Biochemist: The target is a Stage 0 sporulation protein A homolog from Eubacteriales.

Target sequence: MRGKLRMKVVIIDSYYLVRQGLKGLLSEDKDIEIAGEGSNIKEGLKLILEKRPDIAIVDLKLGQESGLEIVKEIKNNMIDCKLIILTTTSDYRDFRAAEQLGVEGYILKDALPEEIIYAIKIVNAGRKFYDANLMASAMRLDKRGLPSDDPVQNLTEREFEVLGALGNGYNNSEIANKLFITEYTVKKHIRQVLNKLNLYDRTQAAIYASNHGVVG

Starting binder: GLSREQRIQLSHLLHLFATQVKEEIEEFRARVAARGGGDPEADRRDKAELERNIAELNRIYARRVEEVLA

Backbone model:
Amino acid sequence: MRGKLRMKVVIIDSYYLVRQGLKGLLSEDKDIEIAGEGSNIKEGLKLILEKRPDIAIVDLKLGQESGLEIVKEIKNNMIDCKLIILTTTSDYRDFRAAEQLGVEGYILKDALPEEIIYAIKIVNAGRKFYDANLMASAMRLDKRGLPSDDPVQNLTEREFEVLGALGNGYNNSEIANKLFITEYTVKKHIRQVLNKLNLYDRTQAAIYASNHGVVG
Amino acid sequence: GLSREQRIQLSHLLHLFATQVKEEIEEFRARVAARGGGDPEADRRDKAELERNIAELNRIYARRVEEVLA
């Protein structure tokens, strides 16, 4: 009696406990099917090619090797599989490397269970999900001479102020009062923020702002 | 499959492991930063200790996972 296909996910991580923890976490969601697991690059690539999953969750550190090798192989061969990096660290250089390779998601392993599930669903829907703390770090580095292709730089001044107010937990009426604009205009700015930052909803924008120090 | 209780316990163990590993890495980075490169031997010793601590955490939590699955 299943009326739609379940999202197929594979897990590639060298730590047994992480694979079991993710299986426990993800098996609560009826829309997710765990199609397999692997512990290294060779197993991971074989698994992706054989199971044809919608999403592969890949650890950055696979023993002595980098999980980015899986990303390179999948992207270079244009294999239809979305890639989420799940890692223990928030090193800006690792994030930038993964972003430049075109990963669709980048999350920390200590993220809340619901955030991990949310990220998987957003990525499956064709959007990108990057950890809020990593985006804040990337913004600060851009202000120090990094390339100007950071999507936050595409925000107008008003959109940036609205993003900051969302991070402070203000509702639309409070934002409108603070910025001396109408609630209608606040809603329009929020929509533009979501579009320009490739974020799914207001909650994601508020998390983004709060964790990136874009609070005013 | 897994019972509801097992699913919750496994998810919790993942979170605890990830949190403790993150804390070890942050403490290591803070020590290296405080030295500012002035003692590379101390940096190497701290990194070796970090790796030992993470390996120990892995052993502890892997055993706890086996207990949940037993």

Structural biologist: All structures and binding effects here are computed predictions, not experimental measurements.

Biochemist: Phenylalanine in place of the binder's Ala62: keep or toss?

Structural biologist: Either; predicted binding is about the same, so alanine stays. On helix 2, alanine grazes the target's Tyr16 and Leu17. The ring rests against Tyr16, to no evident benefit.

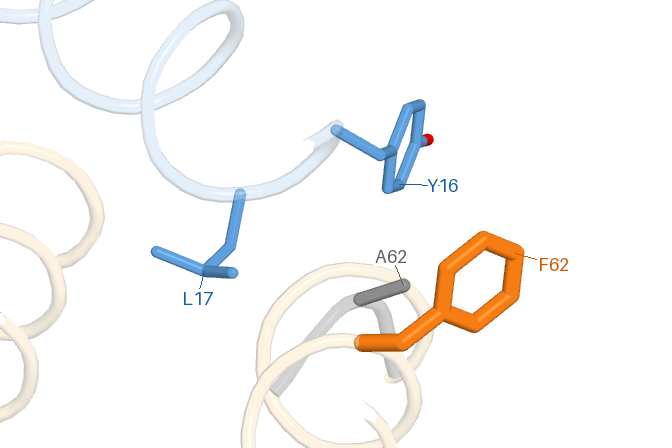
Phenylalanine (orange) in place of binder Ala62 (gray), beside target Tyr16 and Leu17 (blue). Throughout, dashed lines are the polar contacts of just the one model drawn; the discussion ignores those that don't recur across predictions.

Biochemist: Would histidine in place of Arg7 make a stronger or weaker candidate?

Structural biologist: Far weaker, the prediction suggests, with no reliable pose. From helix 1, arginine lies against the target's Gly24, hydrogen-bonds to Ser27 and forms a salt bridge with Glu28. Shorter and mostly uncharged, histidine probably cannot maintain those links.

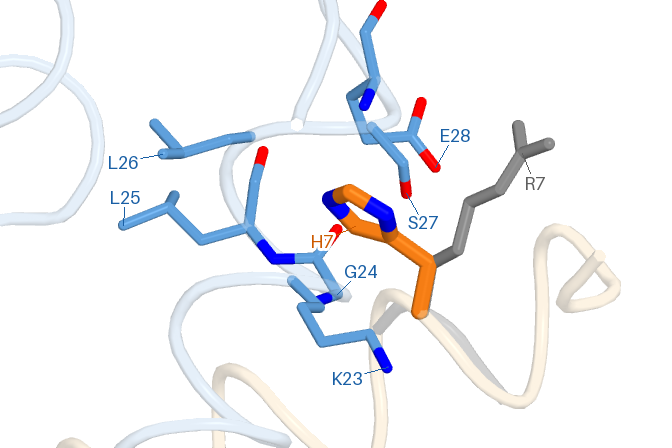
Histidine in place of Arg7, overlaid on the earlier pose near target Gly24, Ser27 and Glu28.

Biochemist: Verdict on tryptophan in place of Phe17?

Structural biologist: Predicted to be beneficial, giving the best design so far. This helix 1 position keeps the target's Tyr15, Leu17 and Val18 and now reaches Thr88 and Lys109, so the larger ring probably fills the site better. The binder's Arg29 also gains a hydrogen bond to target Thr89.

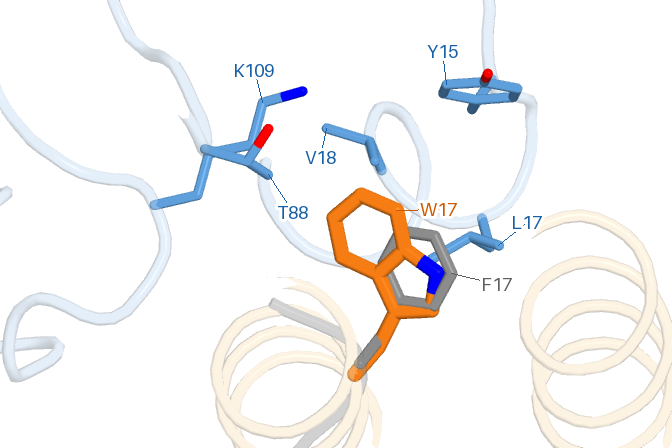
Tryptophan in place of Phe17, shown in the new pose with target Tyr15, Leu17, Val18, Thr88 and Lys109.

Biochemist: Is affinity likely to rise or fall with methionine in place of Leu10, phenylalanine in place of Leu14, glycine in place of Ala18 and tyrosine in place of Glu26?

Structural biologist: It is predicted to fall sharply. The pose shifts. Phenylalanine adds the target's Ile116, but methionine loses Gly24, glycine only skims Lys109 and Asp110, and position 26 stays off the interface. Glycine may also loosen helix 1, though no mutation can be singled out.

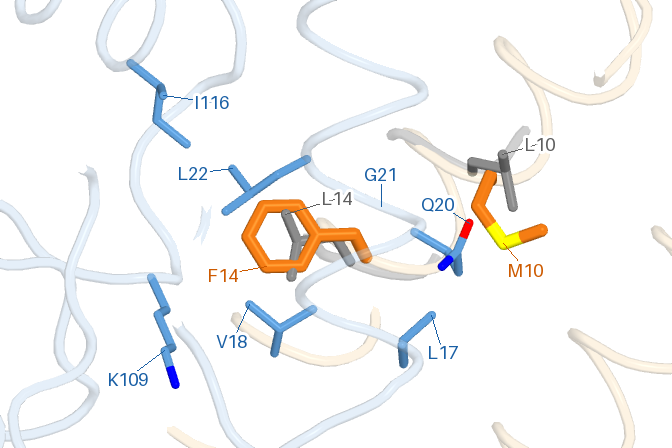
Phenylalanine in place of Leu14 and methionine in place of Leu10, near target Gln20, Leu22 and Ile116.

Biochemist: Keep or toss aspartate in place of Ser11, threonine in place of Val21, glutamate in place of Asn58 and isoleucine in place of Val65?

Structural biologist: Toss; predicted binding is much worse, and no placement is convincing. The original residues touch the target's Leu25, Thr88, Tyr15 and Tyr16, respectively. Putting charges against such largely nonpolar surfaces may be costly.

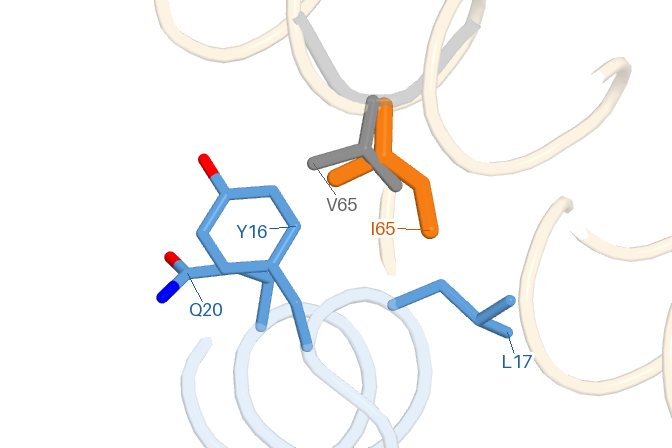
Isoleucine in place of Val65, overlaid on the earlier pose near target Tyr16, Leu17 and Gln20.

Biochemist: Stronger or weaker with glutamate in place of Leu69?

Structural biologist: Much weaker, as modelled. Leucine, at the end of helix 2, brushes the target's Tyr16 and Gln20. Glutamate hydrogen-bonds to Tyr16, but the pose shifts, separating binder Leu10 from target Gly24 and binder Asn58 from target Leu17. The new bond apparently cannot compensate.

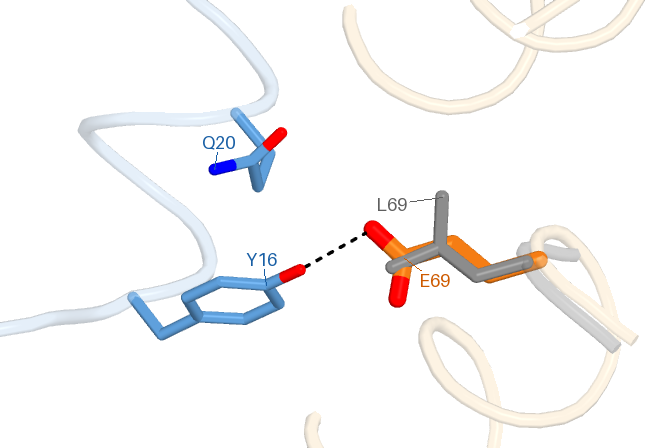
Glutamate in place of Leu69, shown in the new pose with target Tyr16 and Gln20.

Biochemist: Your verdict on histidine in place of Leu2?

Structural biologist: Detrimental in the prediction. This loop residue trades faint contact with the target's Lys23, Gly24 and Ser27 for faint contact with Gln20. The binder shifts, its Arg4 gaining a salt bridge to Glu28 while its Asn58 leaves Leu17. These contacts give no clear explanation.

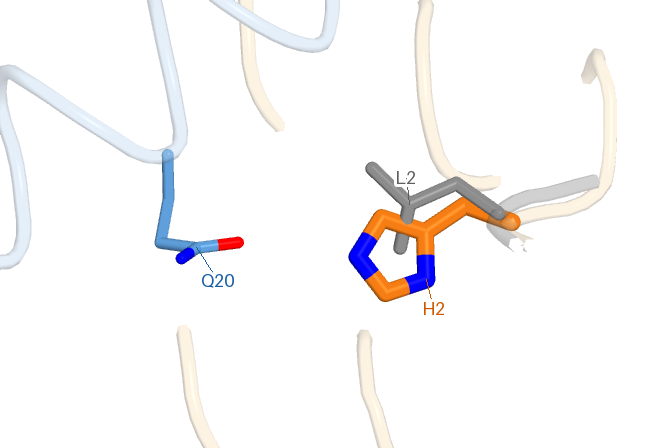
Histidine in place of Leu2, shown in the new pose with target Gln20.

Biochemist: Does threonine in place of Asn58 gain or lose affinity?

Structural biologist: It is expected to gain, and becomes the best design so far. Both residues contact the target's Tyr15 and Leu17, and the binder's Tyr61 actually loosens from Leu17, so contacts don't explain the gain. Perhaps threonine's methyl group suits this hydrophobic patch.

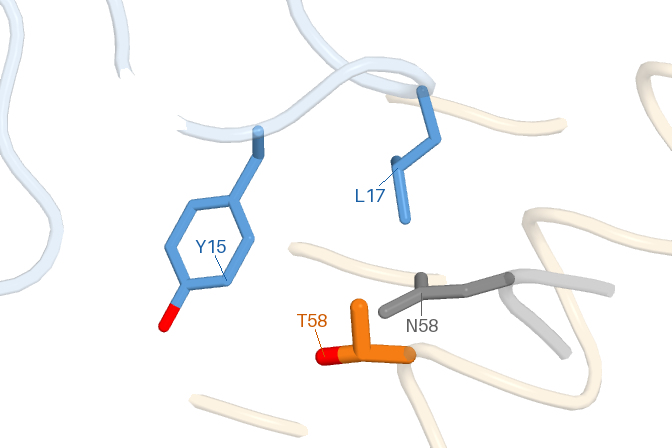
Threonine in place of Asn58, beside target Tyr15 and Leu17.

Biochemist: Proline in place of Leu2, phenylalanine in place of Leu14, valine in place of Lys22 and leucine in place of Arg29: keep or toss?

Structural biologist: Toss; modelled binding worsens greatly, leaving the pose uncertain. Lys22 has a salt bridge to the target's Asp110, and Arg29 a hydrogen bond to Ser90. Nonpolar side chains can make neither, which may contribute.

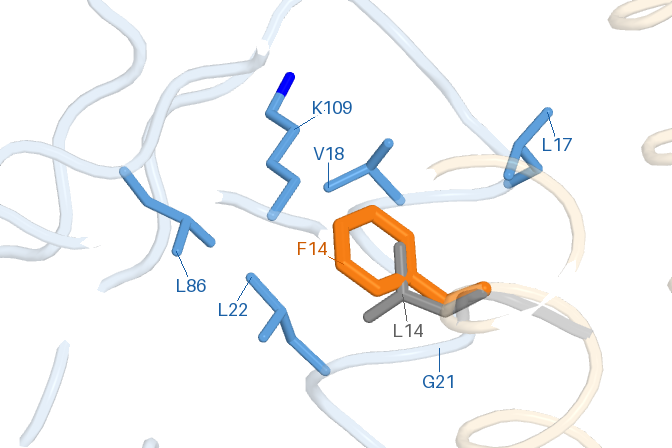
Phenylalanine in place of Leu14, overlaid on the earlier pose near target Val18, Gly21 and Leu22.

Biochemist: Is the candidate stronger or weaker with isoleucine in place of Leu10?

Structural biologist: Far weaker, by prediction. Isoleucine keeps the target's Gln20 but swaps Gly24 for Gly21. On the binder's other helix, Val65 loses target Tyr16 and Leu17, and Leu69 loses Gln20. Branching close to the backbone may disturb how both helices sit.

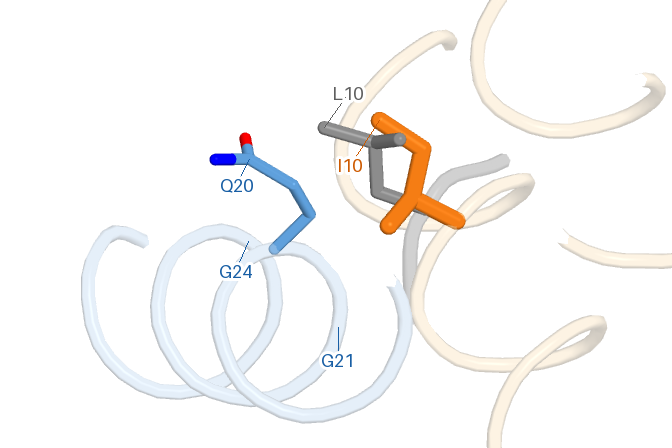
Isoleucine in place of Leu10, beside target Gln20, Gly21 and Gly24.

Biochemist: What is the verdict on alanine in place of Ser11, glutamine in place of His12, phenylalanine in place of Leu14 and threonine in place of Ala62?

Structural biologist: Beneficial, as computed; all four enter the best design so far. Alanine keeps the target's Leu25, and phenylalanine adds Lys109 to Val18, Gly21 and Leu22. Glutamine makes no steady contact, and threonine grazes Tyr16 and Leu17. Better hydrophobic packing may outweigh a lost hydrogen bond from binder His15 to target Asp110, but the credit belongs to the set.

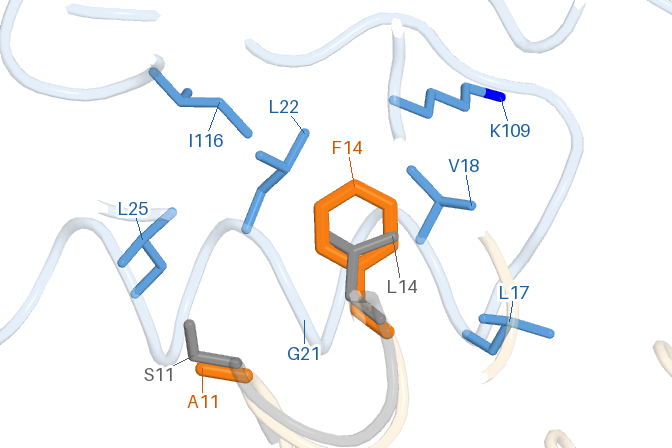
Phenylalanine in place of Leu14 and alanine in place of Ser11, near target Val18, Leu22, Leu25 and Lys109.

Biochemist: Assess affinity with serine in place of Ala11, asparagine in place of Leu13, phenylalanine in place of Trp17 and leucine in place of Glu66.

Structural biologist: A large loss is predicted, with no dependable pose. Leu13 and Glu66 have little or no target contact. Giving up tryptophan's reach to the target's Thr88 and Lys109 plausibly hurts, though this round doesn't isolate it.

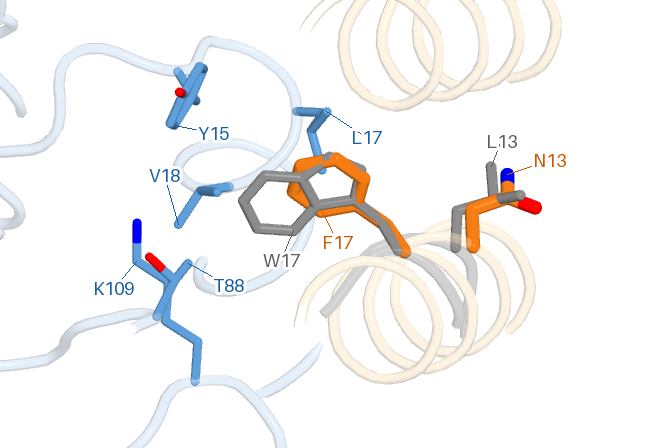
Phenylalanine in place of Trp17 and asparagine in place of Leu13, overlaid on the earlier pose near target Tyr15, Thr88 and Lys109.

Biochemist: Keep or toss phenylalanine in place of Thr62?

Structural biologist: Toss; computed binding drops steeply, and the binder's placement is unresolved. Threonine only skims the target's Tyr16 and Leu17. The same ring is tolerated in the starting design, so the intervening mutations may leave it less room.

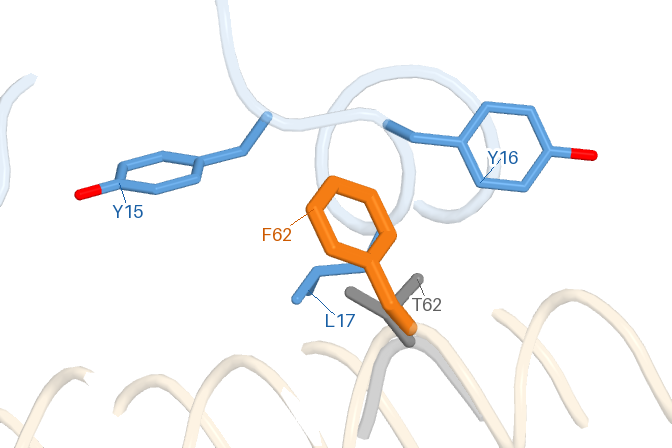
Phenylalanine in place of Thr62, overlaid on the earlier pose near target Tyr15, Tyr16 and Leu17.

Biochemist: Stronger or weaker with leucine in place of Phe14, valine in place of Ile25, leucine in place of Gly37 and arginine in place of Tyr61?

Structural biologist: Much weaker in the model, which finds no trustworthy pose. Smaller residues at 14 and 25 might underfill the surface around the target's Leu22 and Thr88, and arginine brings charge near its Leu17. Gly37 lies off the interface. The effects cannot be separated.

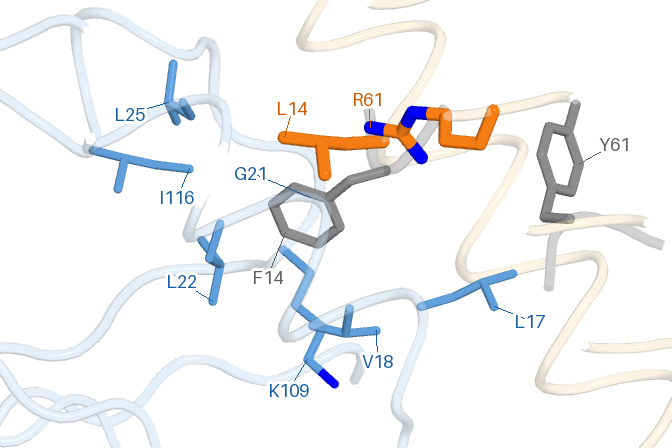
Leucine in place of Phe14 and arginine in place of Tyr61, near target Leu17, Val18 and Leu22.

Biochemist: Verdict on phenylalanine in place of His15, glycine in place of Ala18, aspartate in place of Gly37 and alanine in place of Thr62?

Structural biologist: Strongly detrimental, as predicted, with a different pose. Position 15 moves from the fringe near the target's Asp110 onto Val18, Gly21 and Leu22, previously covered by binder Phe14. Glycine leaves target Lys109 and Asp110, while 37 and 62 make no steady contact. The new ring may compete for Phe14's site.

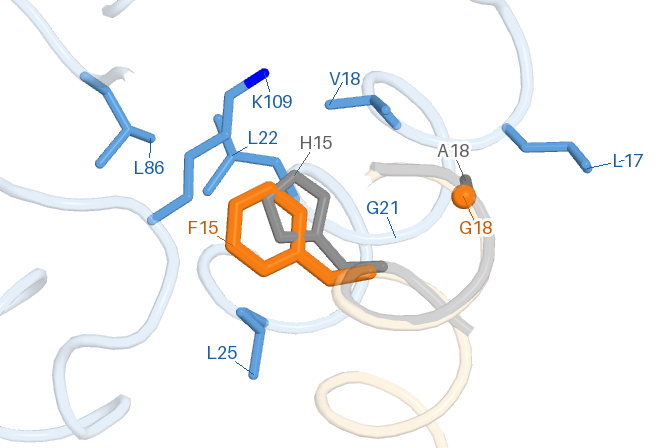
Phenylalanine in place of His15 and glycine in place of Ala18, shown in the new pose with target Val18, Leu22 and Lys109.

Biochemist: Is lysine in place of Leu10 likely to gain or lose affinity?

Structural biologist: It is predicted to lose heavily, without a credible pose. Leucine lies against the target's Gln20, where a charge may be hard to bury. Since uncharged isoleucine also fares badly, shape probably matters too.

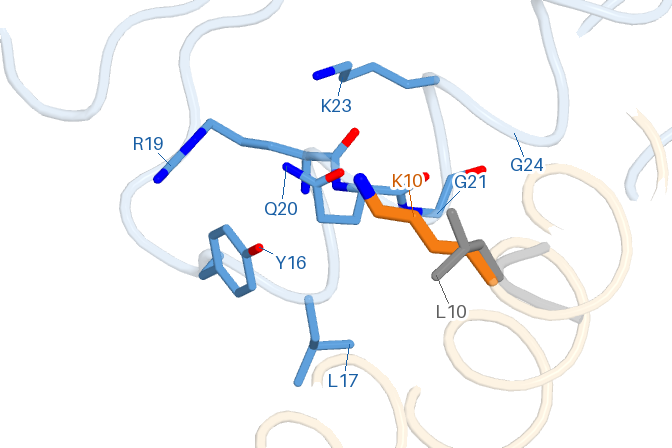
Lysine in place of Leu10, overlaid on the earlier pose near target Gln20, Gly21 and Gly24.

Biochemist: Glutamate in place of Gly37: keep or toss?

Structural biologist: Either; predicted binding hardly changes, so glycine stays. Neither residue makes steady target contact from this loop.

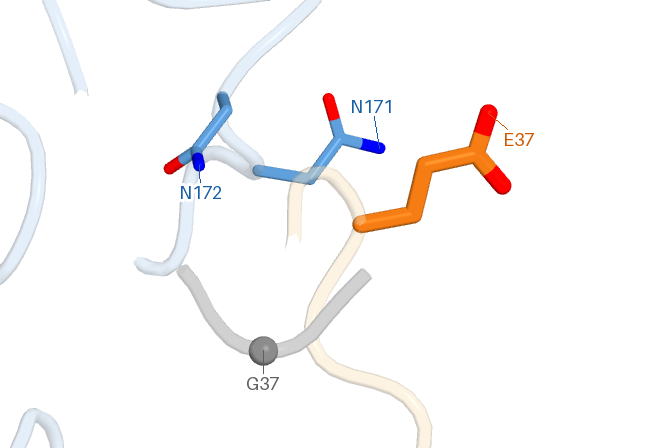
Glutamate in place of Gly37, shown in the new pose with target Asn171 and Asn172.

Biochemist: Which design is best overall?

Structural biologist: The one adding Ala11, Gln12, Phe14, Trp17, Thr58 and Thr62 to the starting binder. It is predicted to bind far better than the start, with a confidently modelled interface.

Final binder: GLSREQRIQLAQLFHLWATQVKEEIEEFRARVAARGGGDPEADRRDKAELERNIAELTRIYTRRVEEVLA

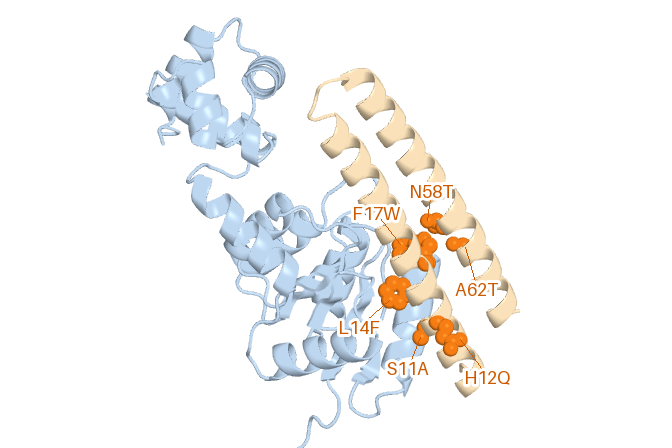
The final complex, with the target pale blue, the binder pale orange and the changed side chains as orange spheres.

Biochemist: What does this target want from a binder?

Structural biologist: The predictions favor a hydrophobic face on helix 1. Binder Trp17 spans the target's Tyr15, Leu17, Val18, Thr88 and Lys109, while binder Phe14, supported only in combination, covers Gly21 and Leu22. Around them sit the binder's Leu10, small Ala11 and Ala18, and aliphatic Val21 and Ile25.

At the edges, binder Arg7 and Lys22 pair with target Glu28 and Asp110, and binder Arg29 hydrogen-bonds to target Thr89 and Ser90. From helix 2, Thr58, Val65 and Leu69 cover the target's Tyr15, Tyr16, Leu17 and Gln20.

The predictions argue against histidine at binder positions 2 or 7, isoleucine or lysine at 10, glutamate at 69 and, in the improved design, phenylalanine at 62. Glycine at 18 is suspect, though it only appears alongside other mutations.